The starting design is a helical minibinder of 79 residues, set against a largely hydrophobic face of a Fic family protein from Faecalibaculum rodentium. Structures and outcomes alike are inferred from computer predictions, not measured.

Target sequence: KPSLQDLAALHARFETIHPFQDGNGRTGQIILFRQSLKHGMIPVTVRDSQKPAYYAGLKEYQKTGQVNGLPDVFRRAQGLFLVDSYDFAVPYNYSQDK

Starting binder: SEKDFVLKVLEVLGFDTEFTKEVLDANPGIAKYLKDKKSARKIIESFVKRMIKILDLDDDDKELLEDFAEKALKKIENQ

In silico complex, binder last:
């Protein structure tokens, strides 16, 4: 049974082995996307506004081996992306969101 | 009921059950757009299109996402 706790632990462990230096975190987002799908979960995309909490969660894991903050980041990201997808499908100006 | 169908869609997509309730409580209009098979397909297609664009997915990752979405839609539409 997939859980955001297990996904967050898997992701944090992988990111610790392969720290990225690409500034925008795109490589980490692609890896999280693939890990989400393999875990049987709707893909998680961390928003720019969530990046400080995301990196703090990775740092928590690197310092303590614990994954306490990151699952909440992922949970919020899942919800926000779904809400955005609903808003995108509502009949209004598509170009406003891109 | 509409809420039962919405919960089914979110469960099939791999959302956490407790979080699903929070999403519905915070966004009371979302159930309107997940109320039936046609609306669910539209939202999931929107999700897929947005994910492909935001992550600039290559062909292999695009296929992974599309396969996931189609499996979910089949479960929704065949239930």
């Amino acid at each position: 049974k997939p859980s955001l706790q297990d996904l967050a632990a898997l992701h944090a462990r992988f990111e610790t082995i392969h720290p990225f230096q690409d500034g925008n975190g795109r490589t980490g987002q692609i890896i999280l996307f693939r890990q989400s799908l393999k875990h049987g979960m709707i893909p998680v995309t961390v928003r720019d506004s969530q990046k400080p909490a995301y990196y703090a969660g990775l740092k928590e894991y690197q310092k303590t081996g614990q994954v306490n903050g990151l699952p909440d980041v992922f949970r919020r990201a899942q919800g926000l992306f779904l809400v955005d997808s609903y808003d995108f499908a509502v009949p209004y100006n598509y170009s406003q969101d891109k | 009921s509409e809420k039962d169908f919405v919960l089914k869609v979110l469960e099939v997509l791999g959302f956490d059950t407790e979080f699903t309730k929070e999403v519905l409580d915070a966004n009371p209009g979302i159930a309107k757009y997940l109320k039936d098979k046609k609306s669910a397909r539209k939202i999931i297609e929107s999700f897929v299109k947005r994910m492909i664009k935001i992550l600039d997915l290559d062909d292999d990752d695009k296929e992974l996402l599309e396969d996931f979405a189609e499996k979910a839609l089949k479960k929704i539409e065949n239930q």

The binder's fourth helix lies across the target's Phe81, with Arg50 forming a salt bridge to target Asp84. On one side, binder Phe15 meets target Ile42 and Leu82, and binder Tyr33 meets target Tyr86. On the other, the fifth helix covers target Phe33 and Leu37. Each design edits the parent sequence, the best binder so far.

Computationally, the binder carrying aspartate 16 to histidine and tyrosine 33 to isoleucine binds far less well than the parent sequence. Ile33 loses the aromatic ring's contacts with target Tyr86 and Val90. The binder shifts, bringing His16 against target Gly40 and breaking Leu13's backbone hydrogen bond to target Ile42.

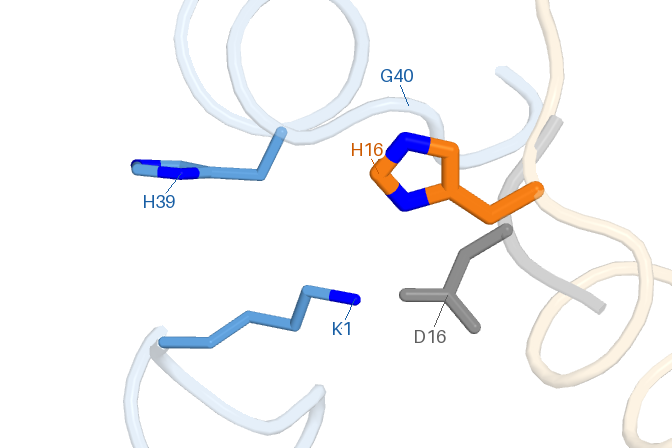
Aspartate 16 to histidine near target His39 and Gly40, with the old binder overlaid on the new pose, the old side chain gray, the new orange and target residues blue. The close-ups each come from a single predicted structure, whose polar contacts are dashed; only those that persist from model to model count as bonds in the text.

The variant with phenylalanine 19 to histidine and isoleucine 43 to methionine is predicted to bind much less tightly. Phe19 had rested on target Arg75, Arg76 and Gly79, a surface that may suit a polar ring poorly. No reliable pose emerges to test that idea.

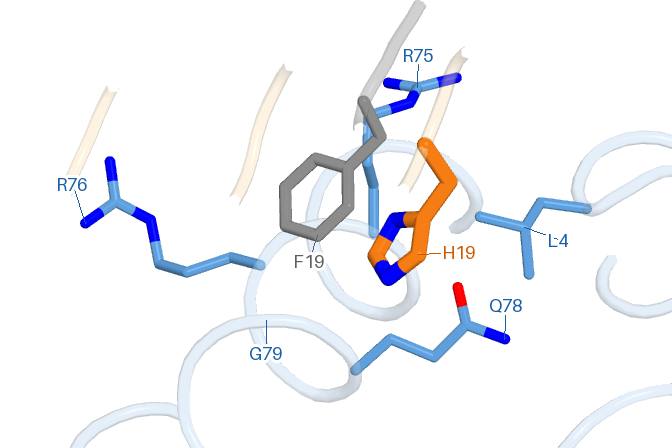
Phenylalanine 19 to histidine, overlaid on the parent's pose near target Arg75, Arg76 and Gly79.

Changing phenylalanine 15 to serine and serine 46 to threonine greatly weakens predicted binding. The model cannot place this binder with confidence. Serine is probably too small and polar to span target Ile42, Gln78 and Leu82 as Phe15 does, though threonine could also disturb position 46's hydrogen bond to target Ser85.

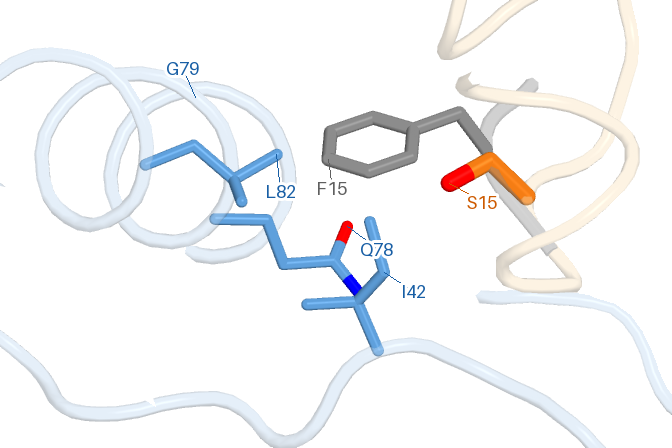
Phenylalanine 15 to serine beside target Ile42, Gln78 and Leu82.

With phenylalanine 19 to histidine and leucine 55 to arginine, computed affinity falls sharply. Leu55 had lain against target Phe33 and Thr45, its backbone bonded to target Arg26. The charged Arg55 keeps no stable contact, and in the shifted pose His19 moves over to target Met41 and Ile42.

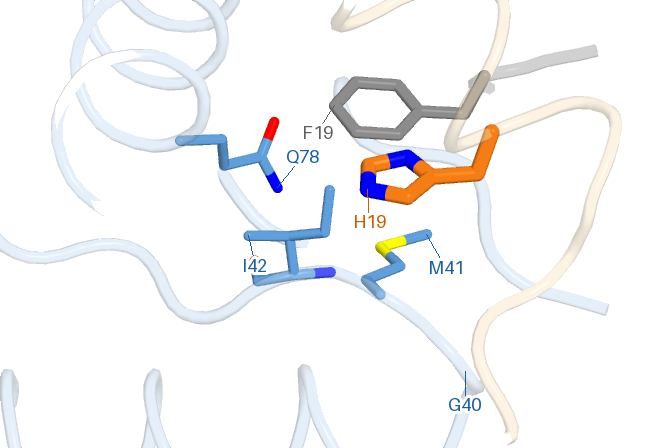
Phenylalanine 19 to histidine near target Met41, Ile42 and Gln78, with the old binder overlaid on the new pose.

In the model, a design combining tyrosine 33 to phenylalanine, phenylalanine 47 to aspartate and arginine 50 to lysine compares very unfavorably with its parent. Its pose is uncertain. A carboxylate between target Ile42 and Phe81 is a likely liability, and lysine may not reproduce arginine's bonds to target Asp84 and Ser85.

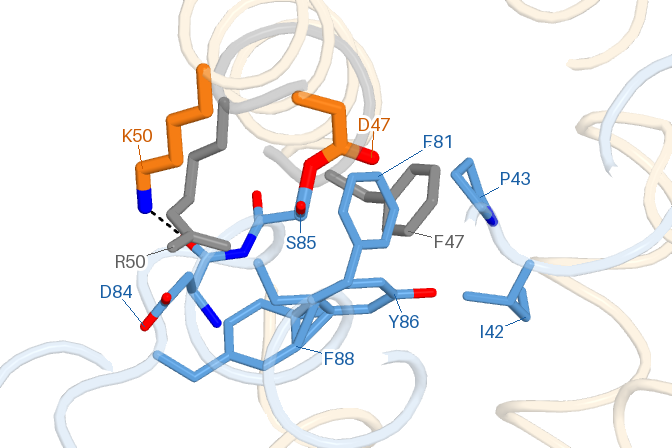
Phenylalanine 47 to aspartate and arginine 50 to lysine near target Ile42, Phe81, Asp84 and Ser85.

The variant with phenylalanine 47 to methionine and methionine 51 to leucine is predicted to bind more tightly. Met47 keeps target Ile42 and Phe81 and adds Ser85, while Leu51 trades target Phe33 and Thr45 for Ile42. The pair may fit this hydrophobic patch more closely, and binder Gly29 gains a backbone hydrogen bond to target Tyr86. This design becomes the parent sequence.

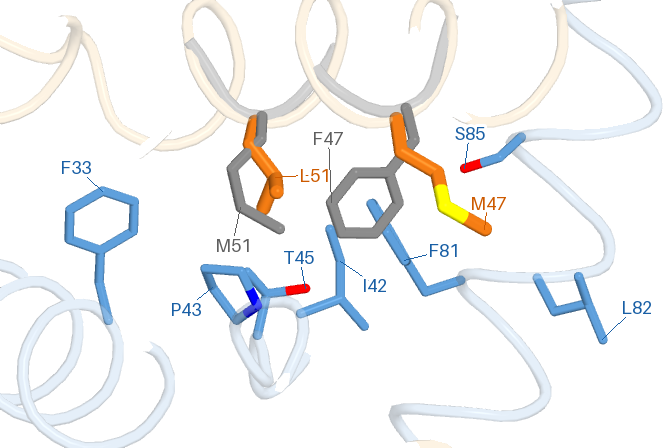
Phenylalanine 47 to methionine and methionine 51 to leucine around target Ile42, Pro43 and Phe81.

Changing glycine 29 to aspartate and leucine 65 to valine has essentially no effect on predicted binding. The shorter Val65 still reaches target Phe33 and Pro43. Asp29 only grazes target Tyr86, suggesting that the glycine's hydrogen bond is dispensable. Neither edit is kept.

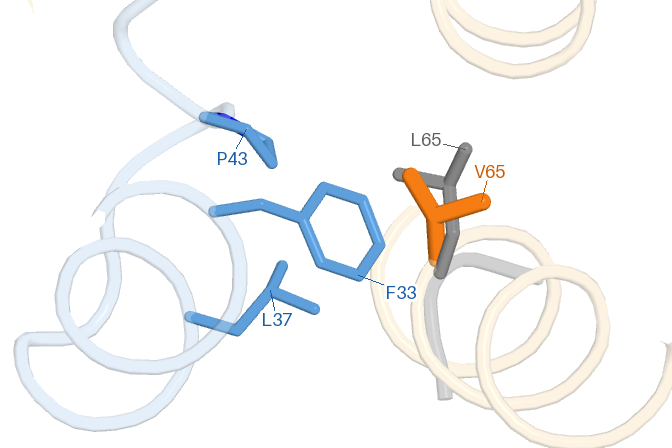
Leucine 65 to valine beside target Phe33, Leu37 and Pro43.

With glycine 29 to aspartate, leucine 51 to methionine and phenylalanine 68 to tyrosine, modelled affinity drops steeply. The binder shifts, Met51 touches only target Phe33, and Tyr68 leaves the ring's former seat on target Leu37, Gly40, Met41 and Ile42. Since Asp29 and Met51 have each been tolerated before, suspicion falls on the added hydroxyl.

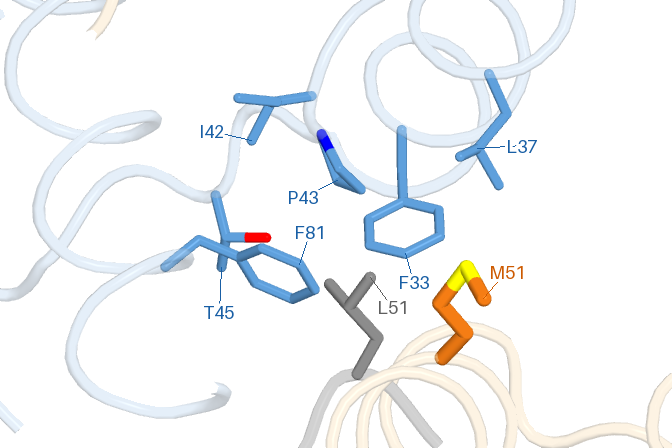
Leucine 51 to methionine near target Phe33, Ile42, Pro43 and Phe81.

Computationally, the binder carrying leucine 13 to glutamine and isoleucine 30 to tyrosine binds far worse than the parent. The polar Gln13 loses its hold on target Ile42, and Tyr30 exchanges target Val83 and Tyr86 for Tyr94. Either lost packing or added bulk could explain the displaced pose.

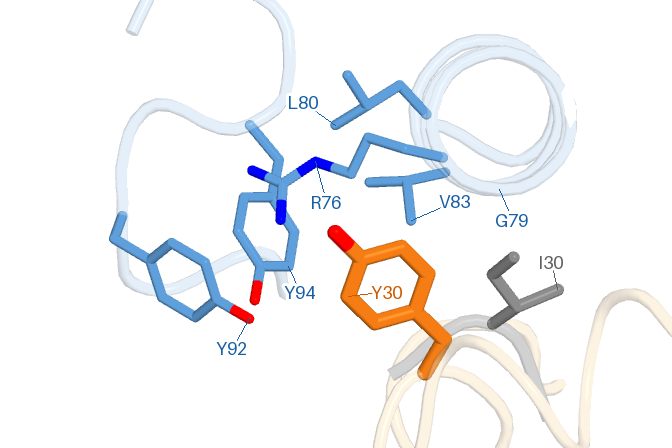
Isoleucine 30 to tyrosine near target Val83 and Tyr94, with the old binder overlaid on the new pose.

The variant with phenylalanine 15 to threonine, valine 23 to asparagine and glycine 29 to phenylalanine is expected to bind much more weakly. No dependable pose results. A small polar residue again replaces the ring between target Ile42 and Leu82, a plausible cause, although the other edits may contribute.

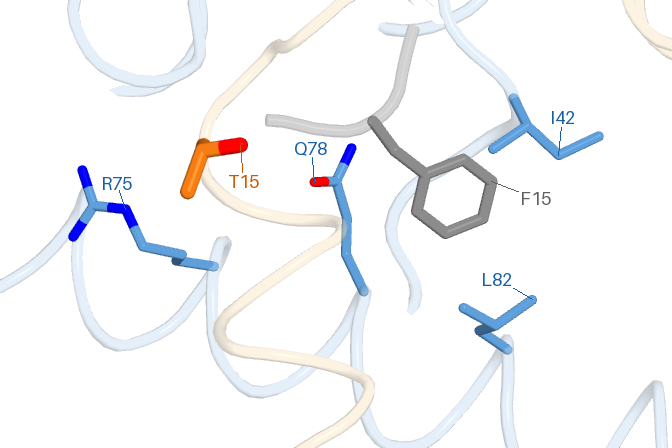
Phenylalanine 15 to threonine, overlaid on the parent's pose near target Ile42, Gln78 and Leu82.

Changing leucine 55 to methionine and leucine 64 to tryptophan severely weakens predicted binding. Met55 retains target Phe33 but loses Thr45 and the backbone bond to Arg26. The bulky Trp64 finds no lasting partner, and binder Asp16 loses its salt bridge to target Arg75.

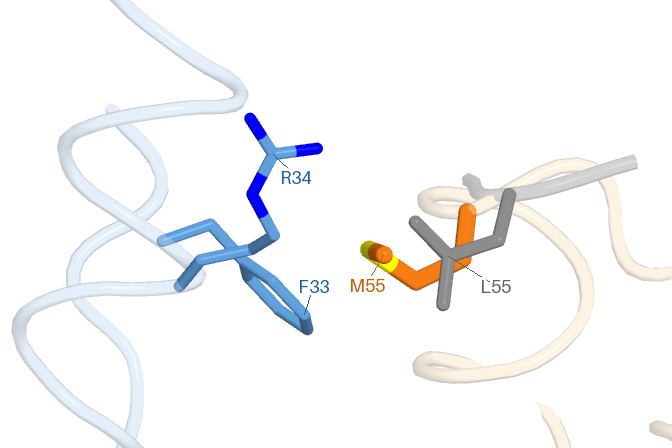
Leucine 55 to methionine near target Phe33 and Arg34, with the old binder overlaid on the new pose.

With aspartate 16 to serine, tyrosine 33 to valine and leucine 57 to asparagine, computed affinity is far lower. The binder adopts a different pose. Ser16 cannot supply the charge that paired with target Arg75, Asn57 leaves target Phe33, and Val33 keeps target Tyr86 but trades Val90 for Tyr92.

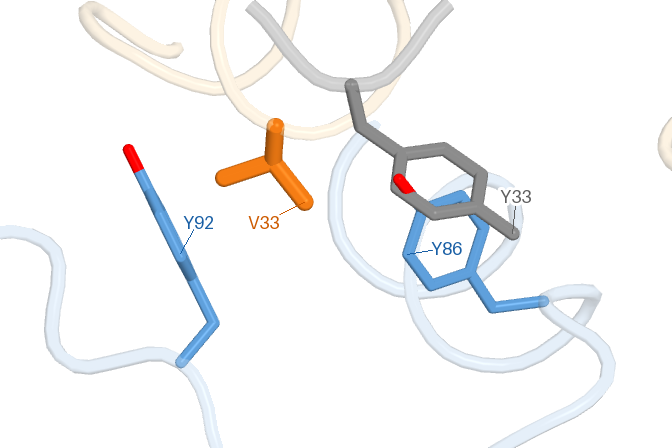
Tyrosine 33 to valine near target Tyr86 and Tyr92, with the old binder overlaid on the new pose.

In the model, a design combining methionine 47 to glutamine, aspartate 56 to asparagine and leucine 57 to phenylalanine falls far behind its parent. It also docks differently. Gln47 retains only target Phe81, while positions 56 and 57 release target Arg26 and Phe33. An amide may be too polar for the patch at 47.

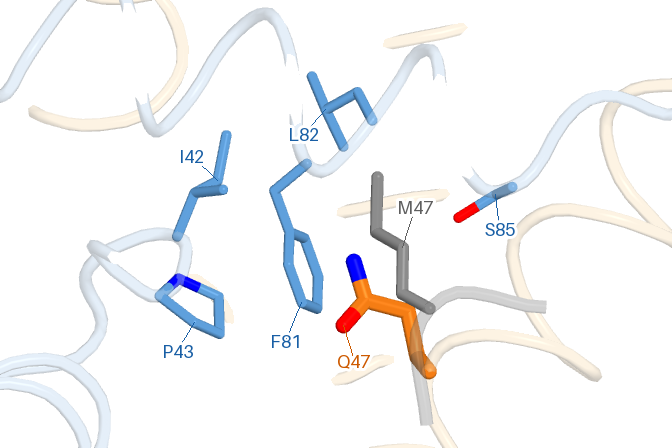
Methionine 47 to glutamine near target Ile42, Phe81 and Ser85.

The variant with valine 12 to asparagine and leucine 13 to valine is predicted to bind about as tightly as the parent. Position 12 had scarcely met the target. Val13 now only brushes target Ile42, but binder Gly14 takes over the backbone hydrogen bond, perhaps compensating. The parent sequence stands.

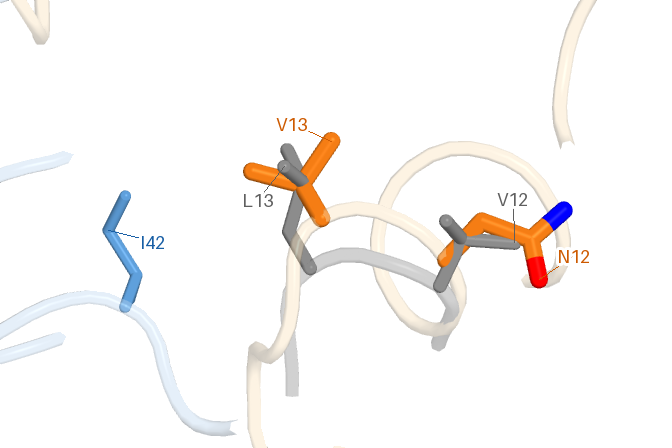
Valine 12 to asparagine and leucine 13 to valine near target Ile42.

Changing phenylalanine 19 to isoleucine, isoleucine 43 to leucine and serine 46 to alanine improves predicted binding. Ile19 keeps target Arg75 and trades Arg76 for Gly79, while binder Val23 settles onto target Gly79 and Leu82. Leu43 packs against target Ser85 and Tyr86, and Ala46 gives up a hydrogen bond but gains target Phe88. Closer nonpolar packing may explain the joint gain, and all three edits pass into the parent sequence.

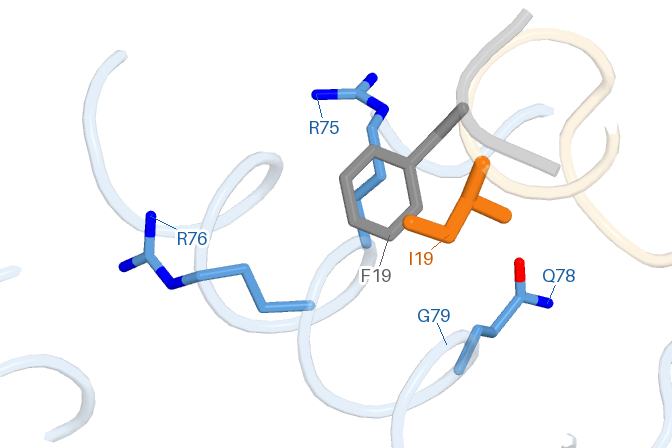
Phenylalanine 19 to isoleucine beside target Arg75, Arg76 and Gly79.

With isoleucine 19 to tyrosine, leucine 43 to histidine and phenylalanine 68 to arginine, modelled affinity collapses. No convincing pose remains. All three edits put polar groups at packing sites, and a charge against target Leu37 and Met41 seems especially unsuitable.

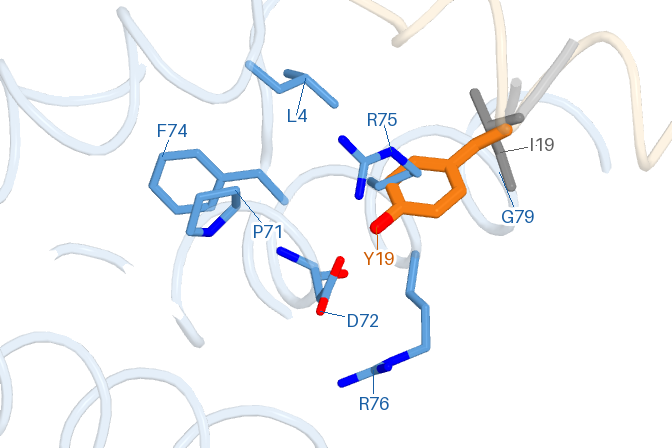
Isoleucine 19 to tyrosine, overlaid on the parent's pose near target Leu4, Arg75 and Gly79.

Computationally, the binder carrying glutamate 2 to glutamine, isoleucine 19 to leucine and leucine 51 to phenylalanine binds less well than the parent. Position 2 stays clear of the target, and Leu19 keeps the same partners. Phe51 adds target Thr45, but binder Met47 loses target Ile42 and binder Val23 loses target Gly79 and Val83, so the larger ring may hinder close seating.

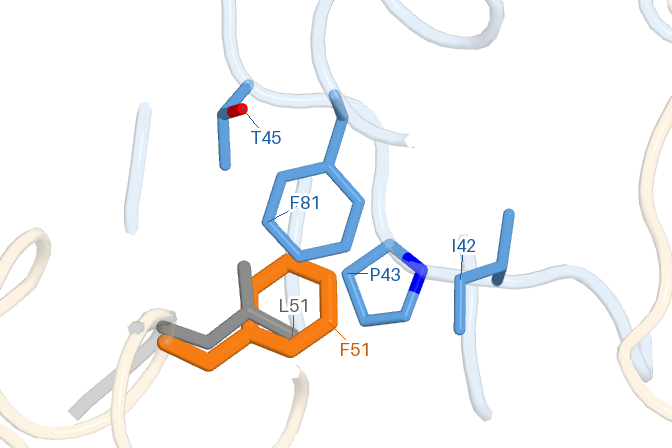
Leucine 51 to phenylalanine among target Ile42, Pro43, Thr45 and Phe81.

The best design overall therefore carries Ile19, Leu43, Ala46, Met47 and Leu51. It is predicted to bind far better than the starting design, with a confidently modelled interface.

Final binder: SEKDFVLKVLEVLGFDTEITKEVLDANPGIAKYLKDKKSARKLIEAMVKRLIKILDLDDDDKELLEDFAEKALKKIENQ

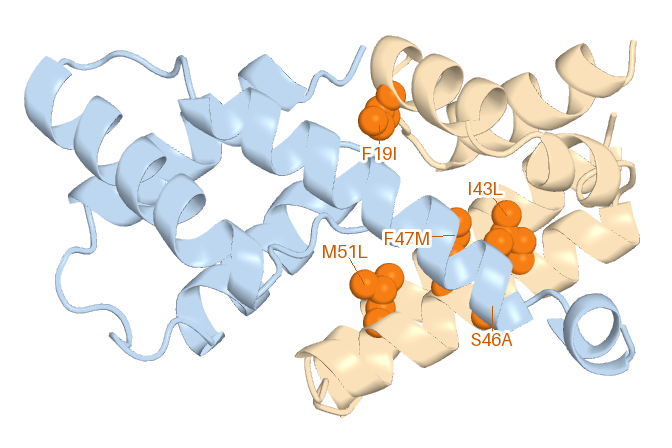
The final complex, with the target pale blue, the binder pale orange and the side chains changed from the start as orange spheres.

The predictions favor a closely fitted hydrophobic center, with binder Met47 and Leu51 over target Ile42 and Phe81, flanked by phenylalanines at 15 and 68. They also favor compact nonpolar residues at binder positions 19, 23, 43 and 46 along the target helix from Arg75 to Ala89. The best design keeps Tyr33 on target Tyr86 and leucines 55 and 57 on target Phe33. Around this core, binder Asp16 and Glu18 pair with target Arg75, binder Arg50 with target Asp84, and binder Asp61 with target Arg34.

Valine appears tolerable at binder positions 13 and 65. The predictions argue against polar or charged side chains at 15, 19, 47, 55 and 68, and against added bulk at 30, 51 and 64. Because the edits always come in groups, these preferences are inferences from combinations.